Engineer: The target is a gamma-glutamylcyclotransferase family protein from Phaeodactylibacter.

Target sequence: MKLSEMRPLFVYGTLLFPEILRLLLGRLPGSSEAVLHGYHRFSIHDGADIRPYPAVFPRAASEVRGLLLYGLSPKEHTVLDAYEGEDYVKTAVSVLQDDQRVEASVYIWRADKRGQLRGVWDPEQFMRQHLGAYLKHMK

Starting minibinder: MKKRKKYSAKDLKAFLKKKGLIPNVDPDEDADVFPDKKGDLILLPKKGYYTVDLKEFKKWLKK

Predicted starting complex, target first:
Amino acid sequence: MKLSEMRPLFVYGTLLFPEILRLLLGRLPGSSEAVLHGYHRFSIHDGADIRPYPAVFPRAASEVRGLLLYGLSPKEHTVLDAYEGEDYVKTAVSVLQDDQRVEASVYIWRADKRGQLRGVWDPEQFMRQHLGAYLKHMK
Amino acid sequence: MKKRKKYSAKDLKAFLKKKGLIPNVDPDEDADVFPDKKGDLILLPKKGYYTVDLKEFKKWLKK
């Protein structure tokens, strides 16, 4: 059994939403609220288009509120790696959960594409304006 | 009613083989199918995974 050796995954974008997790994993993993300091959650500008999903990248004096996902199997990590794709680098980080530091993994935007990151991505706006169409596109 | 997996692994494997993109994909190996963040399809066999351009795959299916 190697599951206890897998870091929990800190999620901050589309993986915050149960509908997306259930589509990808077939279940809803256990989760808890957490905060990632030293990062900012950006919108992604792809030419004239703004992607519906976000990215995080280091930024001093900034923080990102999200979720820690626990108990993911190695296969489930591979599913999420594939879903996120090659624009993100899975990186070890320290997050705060109830004032305790927890080692986690996070998908961080590629440094060579940093110039695409602007503004602030808002999960509530995604839910209102994009989630429905995003789920249909994923079917 | 939810219809989340409307594309089969068998069809994805056939597409990949006919395009010469991944010629050594085992047609009988179990594989999962799901979308990536961009809306393309992932074919996930026991090891590794393959991203399938959805637009090209749909065109191929209509032949």
């Amino acid at each position: 059994m190697k599951l206890s050796e897998m870091r929990p995954l800190f999620v901050y974008g589309t993986l915050l939403f149960p509908e997306i997790l259930r589509l990808l994993l077939g279940r809803l993993p256990g989760s808890s609220e957490a905060v990632l300091h030293g990062y900012h959650r950006f919108s992604i500008h792809d030419g004239a288009d703004i992607r519906p999903y976000p990215a995080v990248f280091p930024r001093a004096a900034s923080e990102v509120r999200g979720l820690l996902l626990y108990g993911l199997s190695p296969k489930e990590h591979t599913v999420l790696d594939a879903y996120e794709g090659e624009d993100y680098v899975k990186t070890a980080v320290s997050v705060l959960q109830d004032d305790q530091r927890v080692e986690a993994s996070v998908y961080i935007w590629r440094a060579d594409k940093r110039g695409q990151l602007r503004g602030v991505w808002d999960p509530e706006q995604f839910m209102r304006q994009h989630l429905g169409a995003y789920l249909k596109h994923m079917k | 009613m939810k219809k989340r997996k409307k594309y089969s692994a068998k069809d994805l494997k056939a597409f990949l083989k006919k395009k010469g993109l991944i010629p050594n994909v085992d047609p009988d190996e179990d594989a999962d199918v799901f979308p990536d963040k961009k809306g393309d399809l992932i074919l996930l066999p026991k090891k590794g995974y393959y991203t399938v351009d959805l637009k090209e795959f749909k065109k191929w299916l209509k032949k």

Analyst: All structures and binding outcomes here come from computer prediction, not measurement.

Engineer: The first design changes the binder's K to H at position 3, R to Q at 4 and K to R at 38. K3 grazes target K139, R4 has no lasting contact, and K38 forms a salt bridge with target D87 near the like-charged R51. Does this strengthen or weaken the complex?

Analyst: Neither, by prediction, so the starting binder remains the parent sequence. H3 still grazes K139, Q4 finds no steady partner, and R38 brushes target R51, Y53, D87 and H137. Keeping the positive charge at 38 may help make this tolerable.

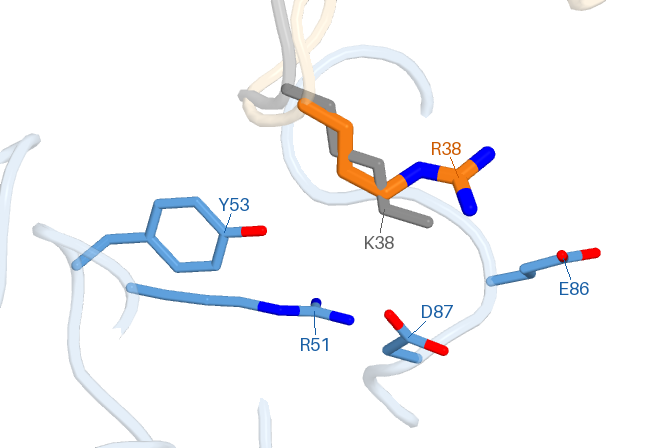
Binder K to R at position 38 near target R51, Y53, E86 and D87, with the old side chain gray, the new one orange and target residues blue. Dashes in these pictures mark polar contacts in a single prediction; some don't hold up in repeat predictions, and the text doesn't count them.

Engineer: Take K to Q at position 38 alone, replacing the partner of target D87. Tighter, looser or the same?

Analyst: Predicted to be far looser, with no reliable placement on the target. Glutamine is neutral and cannot form the salt bridge, which suggests the charge matters.

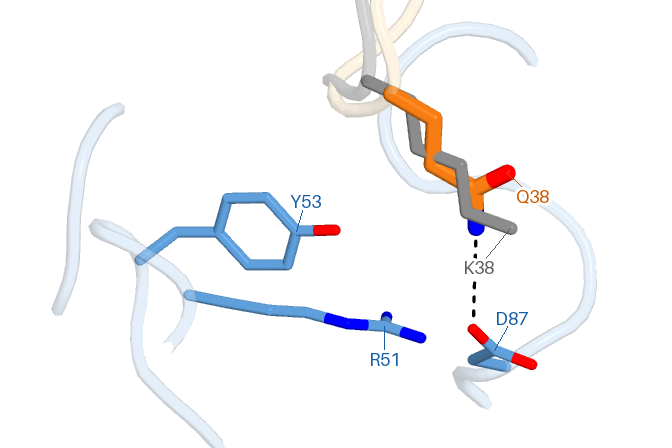
Binder K to Q at position 38, with target R51, Y53 and D87.

Engineer: Next are P to S at position 35, L to H at 44 and Y to H at 49. P35 rests on target M138, L44 skims target K75, T78 and V79, and Y49 lies against target A82. What is expected relative to the parent sequence?

Analyst: Binding is likely much impaired, and no dependable pose emerges. All three changes put more polar side chains beside largely nonpolar surface, but their effects cannot be separated.

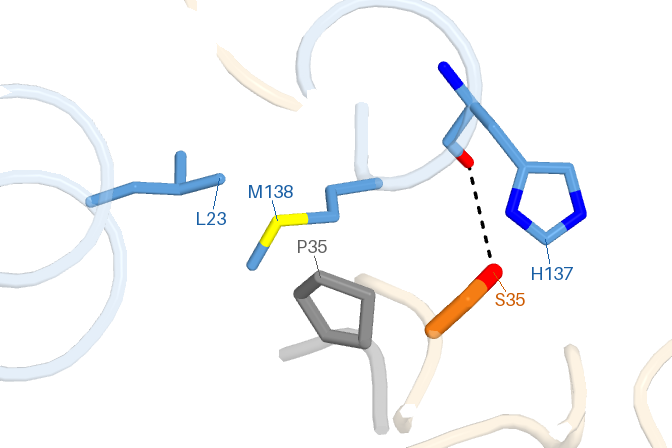
Binder P to S at position 35, with target L23, H137 and M138.

Engineer: Binder D32 forms a salt bridge with target K75. Does D to Y at position 32 make a weaker binder?

Analyst: Yes, a weaker one in the prediction. The tyrosine only brushes target L23 and L24, probably a poor exchange for a charge pair.

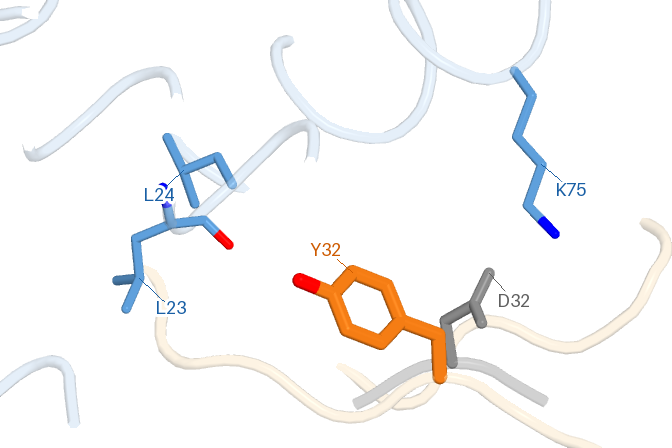
Binder D to Y at position 32, with target L23, L24 and K75.

Engineer: Binder R4 sits in a loop without a steady target contact. With R to F at position 4, would binding get stronger?

Analyst: Yes, it is predicted to get stronger, and this becomes the parent sequence. F4 settles against target M138 and K139, where an aromatic ring can cover the methionine and the lysine's carbon chain. Binder M1 also comes to rest on target L24 and V79, while binder K38 eases away from target R51 and now only grazes D87. The added nonpolar packing is the likely benefit.

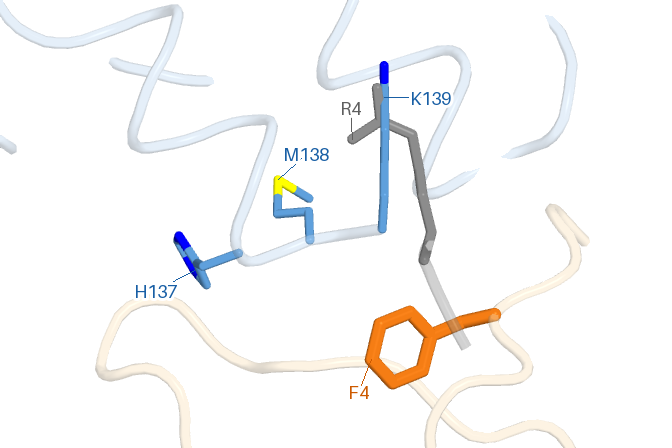
Binder R to F at position 4 in an overlay of the two designs, with target H137, M138 and K139.

Engineer: With binder M1 now on target L24 and V79, does M to I at position 1 strengthen or weaken the complex?

Analyst: It does neither in the prediction, and the parent sequence stays. I1 merely grazes target G26, while binder K37 gains a backbone hydrogen bond with target Y134. The methionine's packing seems dispensable.

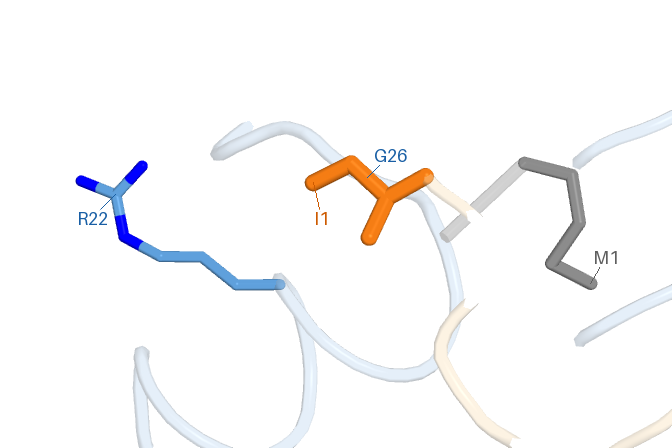
Binder M to I at position 1 in an overlay of the two designs, with target R22 and G26.

Engineer: Now K to Q at position 37, K to Y at 38 and Y to V at 49. K37 lies against target Y53, Y83, E84 and Y88, with a salt bridge to E84, a hydrogen bond to Y88 and a backbone hydrogen bond to Y83. K38 grazes target R51, Y53 and D87, and Y49 rests on target A82. What is the verdict?

Analyst: Far looser by prediction, with no convincing pose. Lysine looks well suited to 37, laying its carbon chain among tyrosines and its charge against a glutamate. Losing that could be costly, though the other two changes may contribute.

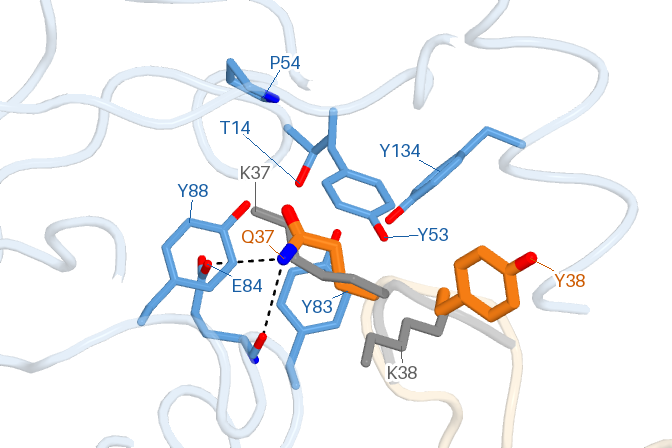
Binder K to Q at position 37 and K to Y at 38, with target residues including Y53, Y83, E84 and Y88.

Engineer: Consider K to W at position 6, D to Y at 32 and K to Y at 38. K6 grazes target K139, D32 pairs with target K75, and K38 lightly touches target R51, Y53 and D87. What is the expected outcome?

Analyst: Likely much impaired, with the binder's placement unresolved. Three charged residues become bulky aromatics. Tyrosine at 32 is already unfavorable alone, but its share here is unknown.

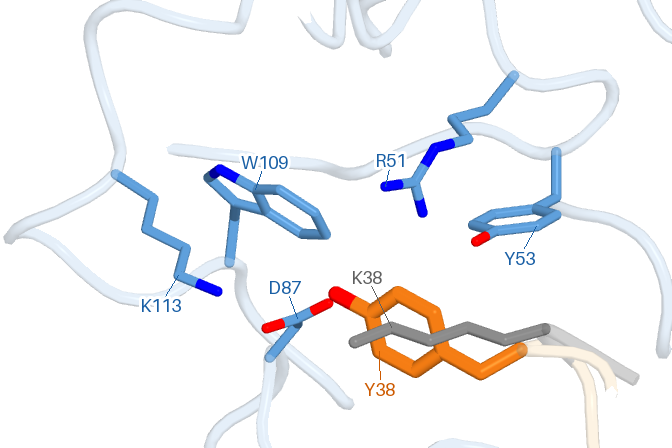
Binder K to Y at position 38, overlaid on the parent pose, with target R51, Y53, D87, W109 and K113.

Engineer: Binder L44, on the second strand, skims the target helix at K75, T78 and V79. Does L to F at position 44 weaken binding?

Analyst: Yes, greatly, according to the prediction. F44 packs against target V79 and A82, and binder F34 gains target L24. However, F34 loses A82, and binder D32 loses its salt bridge with K75. The larger ring seems to displace its neighbors from the helix.

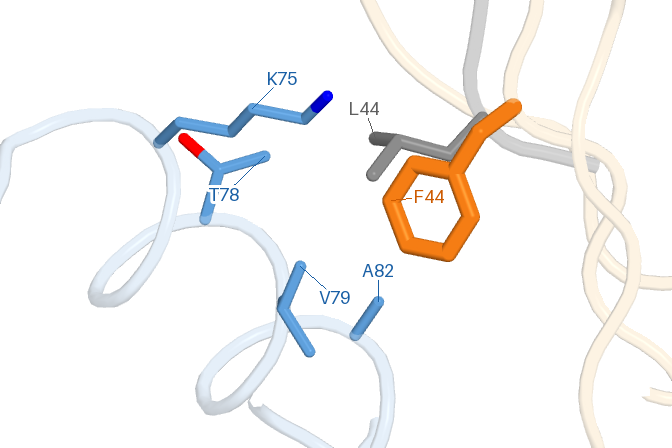
Binder L to F at position 44, with target K75, T78, V79 and A82.

Engineer: Binder I42 sits against target A82. Would I to V at position 42 make binding stronger?

Analyst: No, predicted binding stays about the same, as does the parent sequence. V42 still reaches A82, so the smaller branched side chain appears sufficient. Binder M1 leaves target L24 and V79, and binder K37 trades packing on target E84 for a backbone hydrogen bond with Y134.

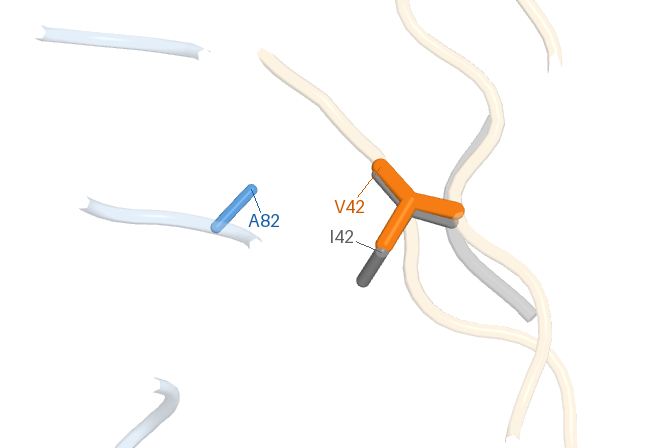
Binder I to V at position 42, with target A82.

Engineer: Next come I to M at position 22, P to E at 23 and D to N at 36. Binder I22 and P23 lie in a loop with no steady target contact, and D36 rests on target Y83. Does the complex strengthen or weaken?

Analyst: It strengthens in the prediction, and all three changes enter the parent sequence. M22 and E23 still have no lasting target contact, and N36 stays on Y83. Binder F34 adds target L24 and Y83 to its contacts, while binder K38 sits near target R51 again. A neutral amide may suit Y83 better than an acid, or the loop changes may act indirectly, so no single change gets the credit.

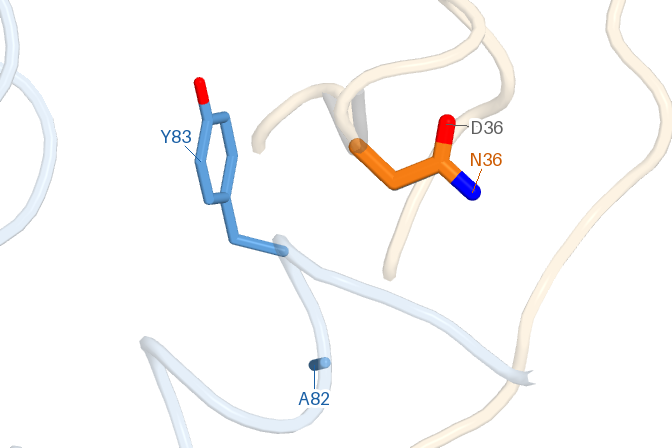
Binder D to N at position 36, with target A82 and Y83.

Engineer: In this parent sequence, K38 forms a salt bridge with target D87, close to the positive R51 and K113. Is K to G at position 38 tighter, looser or the same?

Analyst: Looser, as modelled. G38 only grazes target Y53, and binder L44 loses the packing it has on target T78 and V79 in this parent. Relief from nearby like charges apparently does not repay the loss of the lysine.

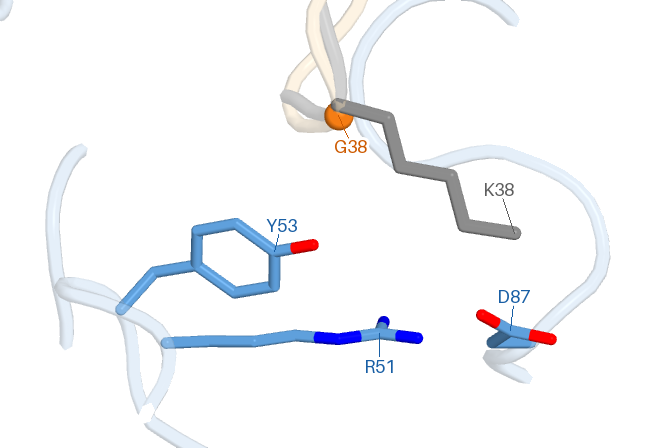
Binder K to G at position 38, with target R51, Y53 and D87.

Engineer: Take K to I at position 37, K to E at 38 and L to F at 44. K37 sits among the target's tyrosines and pairs with E84, K38 pairs with target D87, and L44 rests on target T78 and V79. How should binding compare?

Analyst: It is likely impaired, and the binder adopts a different pose. I37 lies against target L25, K75 and E76, with backbone hydrogen bonds to L24 and K75. E38 has no steady partner, and F44 moves to target A133 and Y134. Losing both lysines may remove what holds the loop in its original place, though F44 could also play a part.

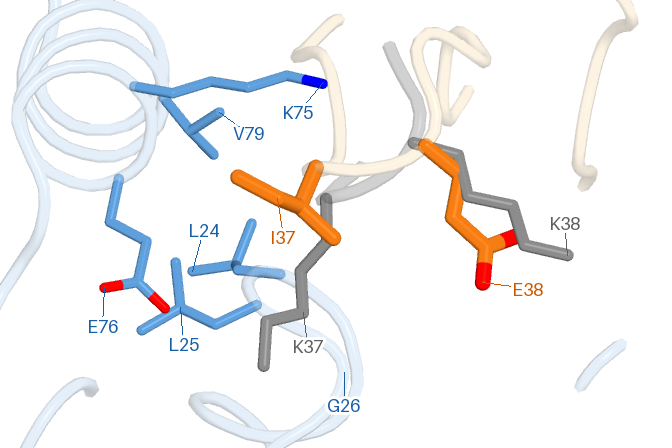
Binder K to I at position 37 and K to E at 38 in an overlay of the two designs, with target residues including L24, L25, K75 and E76.

Engineer: Does K to Y at position 38 alone, replacing the lysine paired with target D87, make a weaker binder?

Analyst: Yes, a far weaker one by prediction. Y38 packs against target Y53 and D87 and hydrogen bonds to D87 and the E84 backbone, while binder L44 loses target T78 and V79. The new contacts do not explain so large a drop. As with glutamine and glycine, the missing positive charge may contribute.

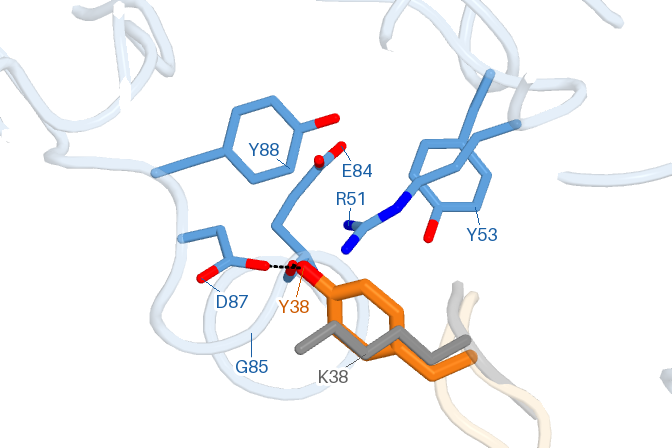
Binder K to Y at position 38, with target residues including Y53, E84 and D87.

Engineer: Binder K2 leans on target L23. With K to M at position 2, would binding get stronger?

Analyst: No, it is expected to stay about the same, so the parent sequence stands. M2 keeps the packing and adds a backbone hydrogen bond with L23. Either long side chain seems able to cover that leucine.

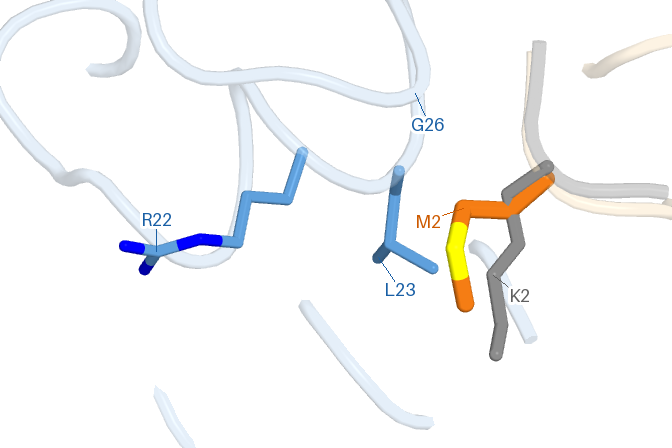
Binder K to M at position 2, with target R22, L23 and G26.

Engineer: Binder P35, on the first strand, rests on target M138. Does P to R at position 35 strengthen or weaken the complex?

Analyst: It weakens it sharply in the prediction, leaving no trustworthy pose. Proline offers a compact nonpolar ring and restrains the backbone, and a long, charged arginine probably replaces neither role. The design containing serine here also fares badly, though it carries other changes.

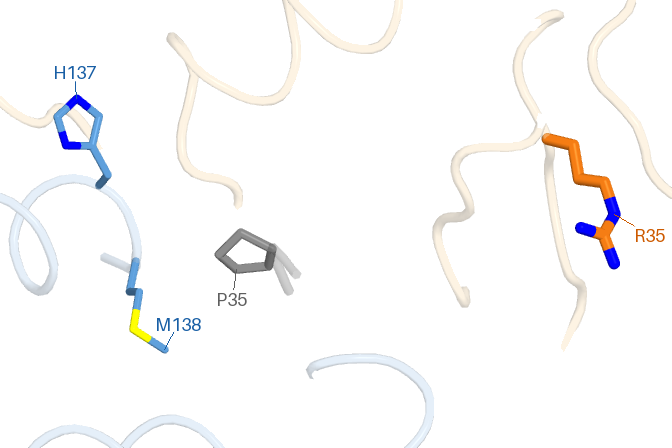
Binder P to R at position 35, overlaid on the parent pose, with target H137 and M138.

Engineer: Which design comes out best overall?

Analyst: The one carrying R to F at position 4, I to M at 22, P to E at 23 and D to N at 36. It is predicted to bind far better than the starting binder, with a confidently modelled interface.

Final sequence: MKKFKKYSAKDLKAFLKKKGLMENVDPDEDADVFPNKKGDLILLPKKGYYTVDLKEFKKWLKK

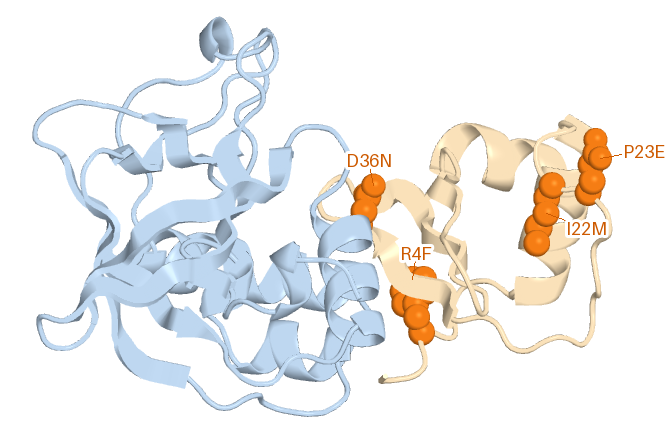
The whole final complex, with the target pale blue, the binder pale orange and side chains that differ from the start as orange spheres.

Engineer: What does this target want from a binder?

Analyst: The predictions favor matched charges alongside well-fitted nonpolar packing. The binder's K37 sits among target Y53, Y83 and Y88 and pairs with E84, although it is never changed alone. Position 38 favors a positive side chain near target D87, with lysine best supported and arginine apparently tolerated. Position 32 favors an acid opposite target K75.

For packing, they favor phenylalanine at binder position 4 and proline at 35, both against target M138. Binder F34, L44, Y49 and an isoleucine or valine at 42 cover the target helix around T78, V79 and A82. The favored design also has N36 on target Y83, together with M22 and E23. Binder positions 1 and 2 tolerate the substitutions tried.

The predictions argue against neutral side chains at 38, tyrosine at 32, arginine at 35 and phenylalanine at 44. An aromatic ring helps at position 4, where it adds a missing contact, but is unfavorable where it replaces a salt bridge or appears to crowd its neighbors.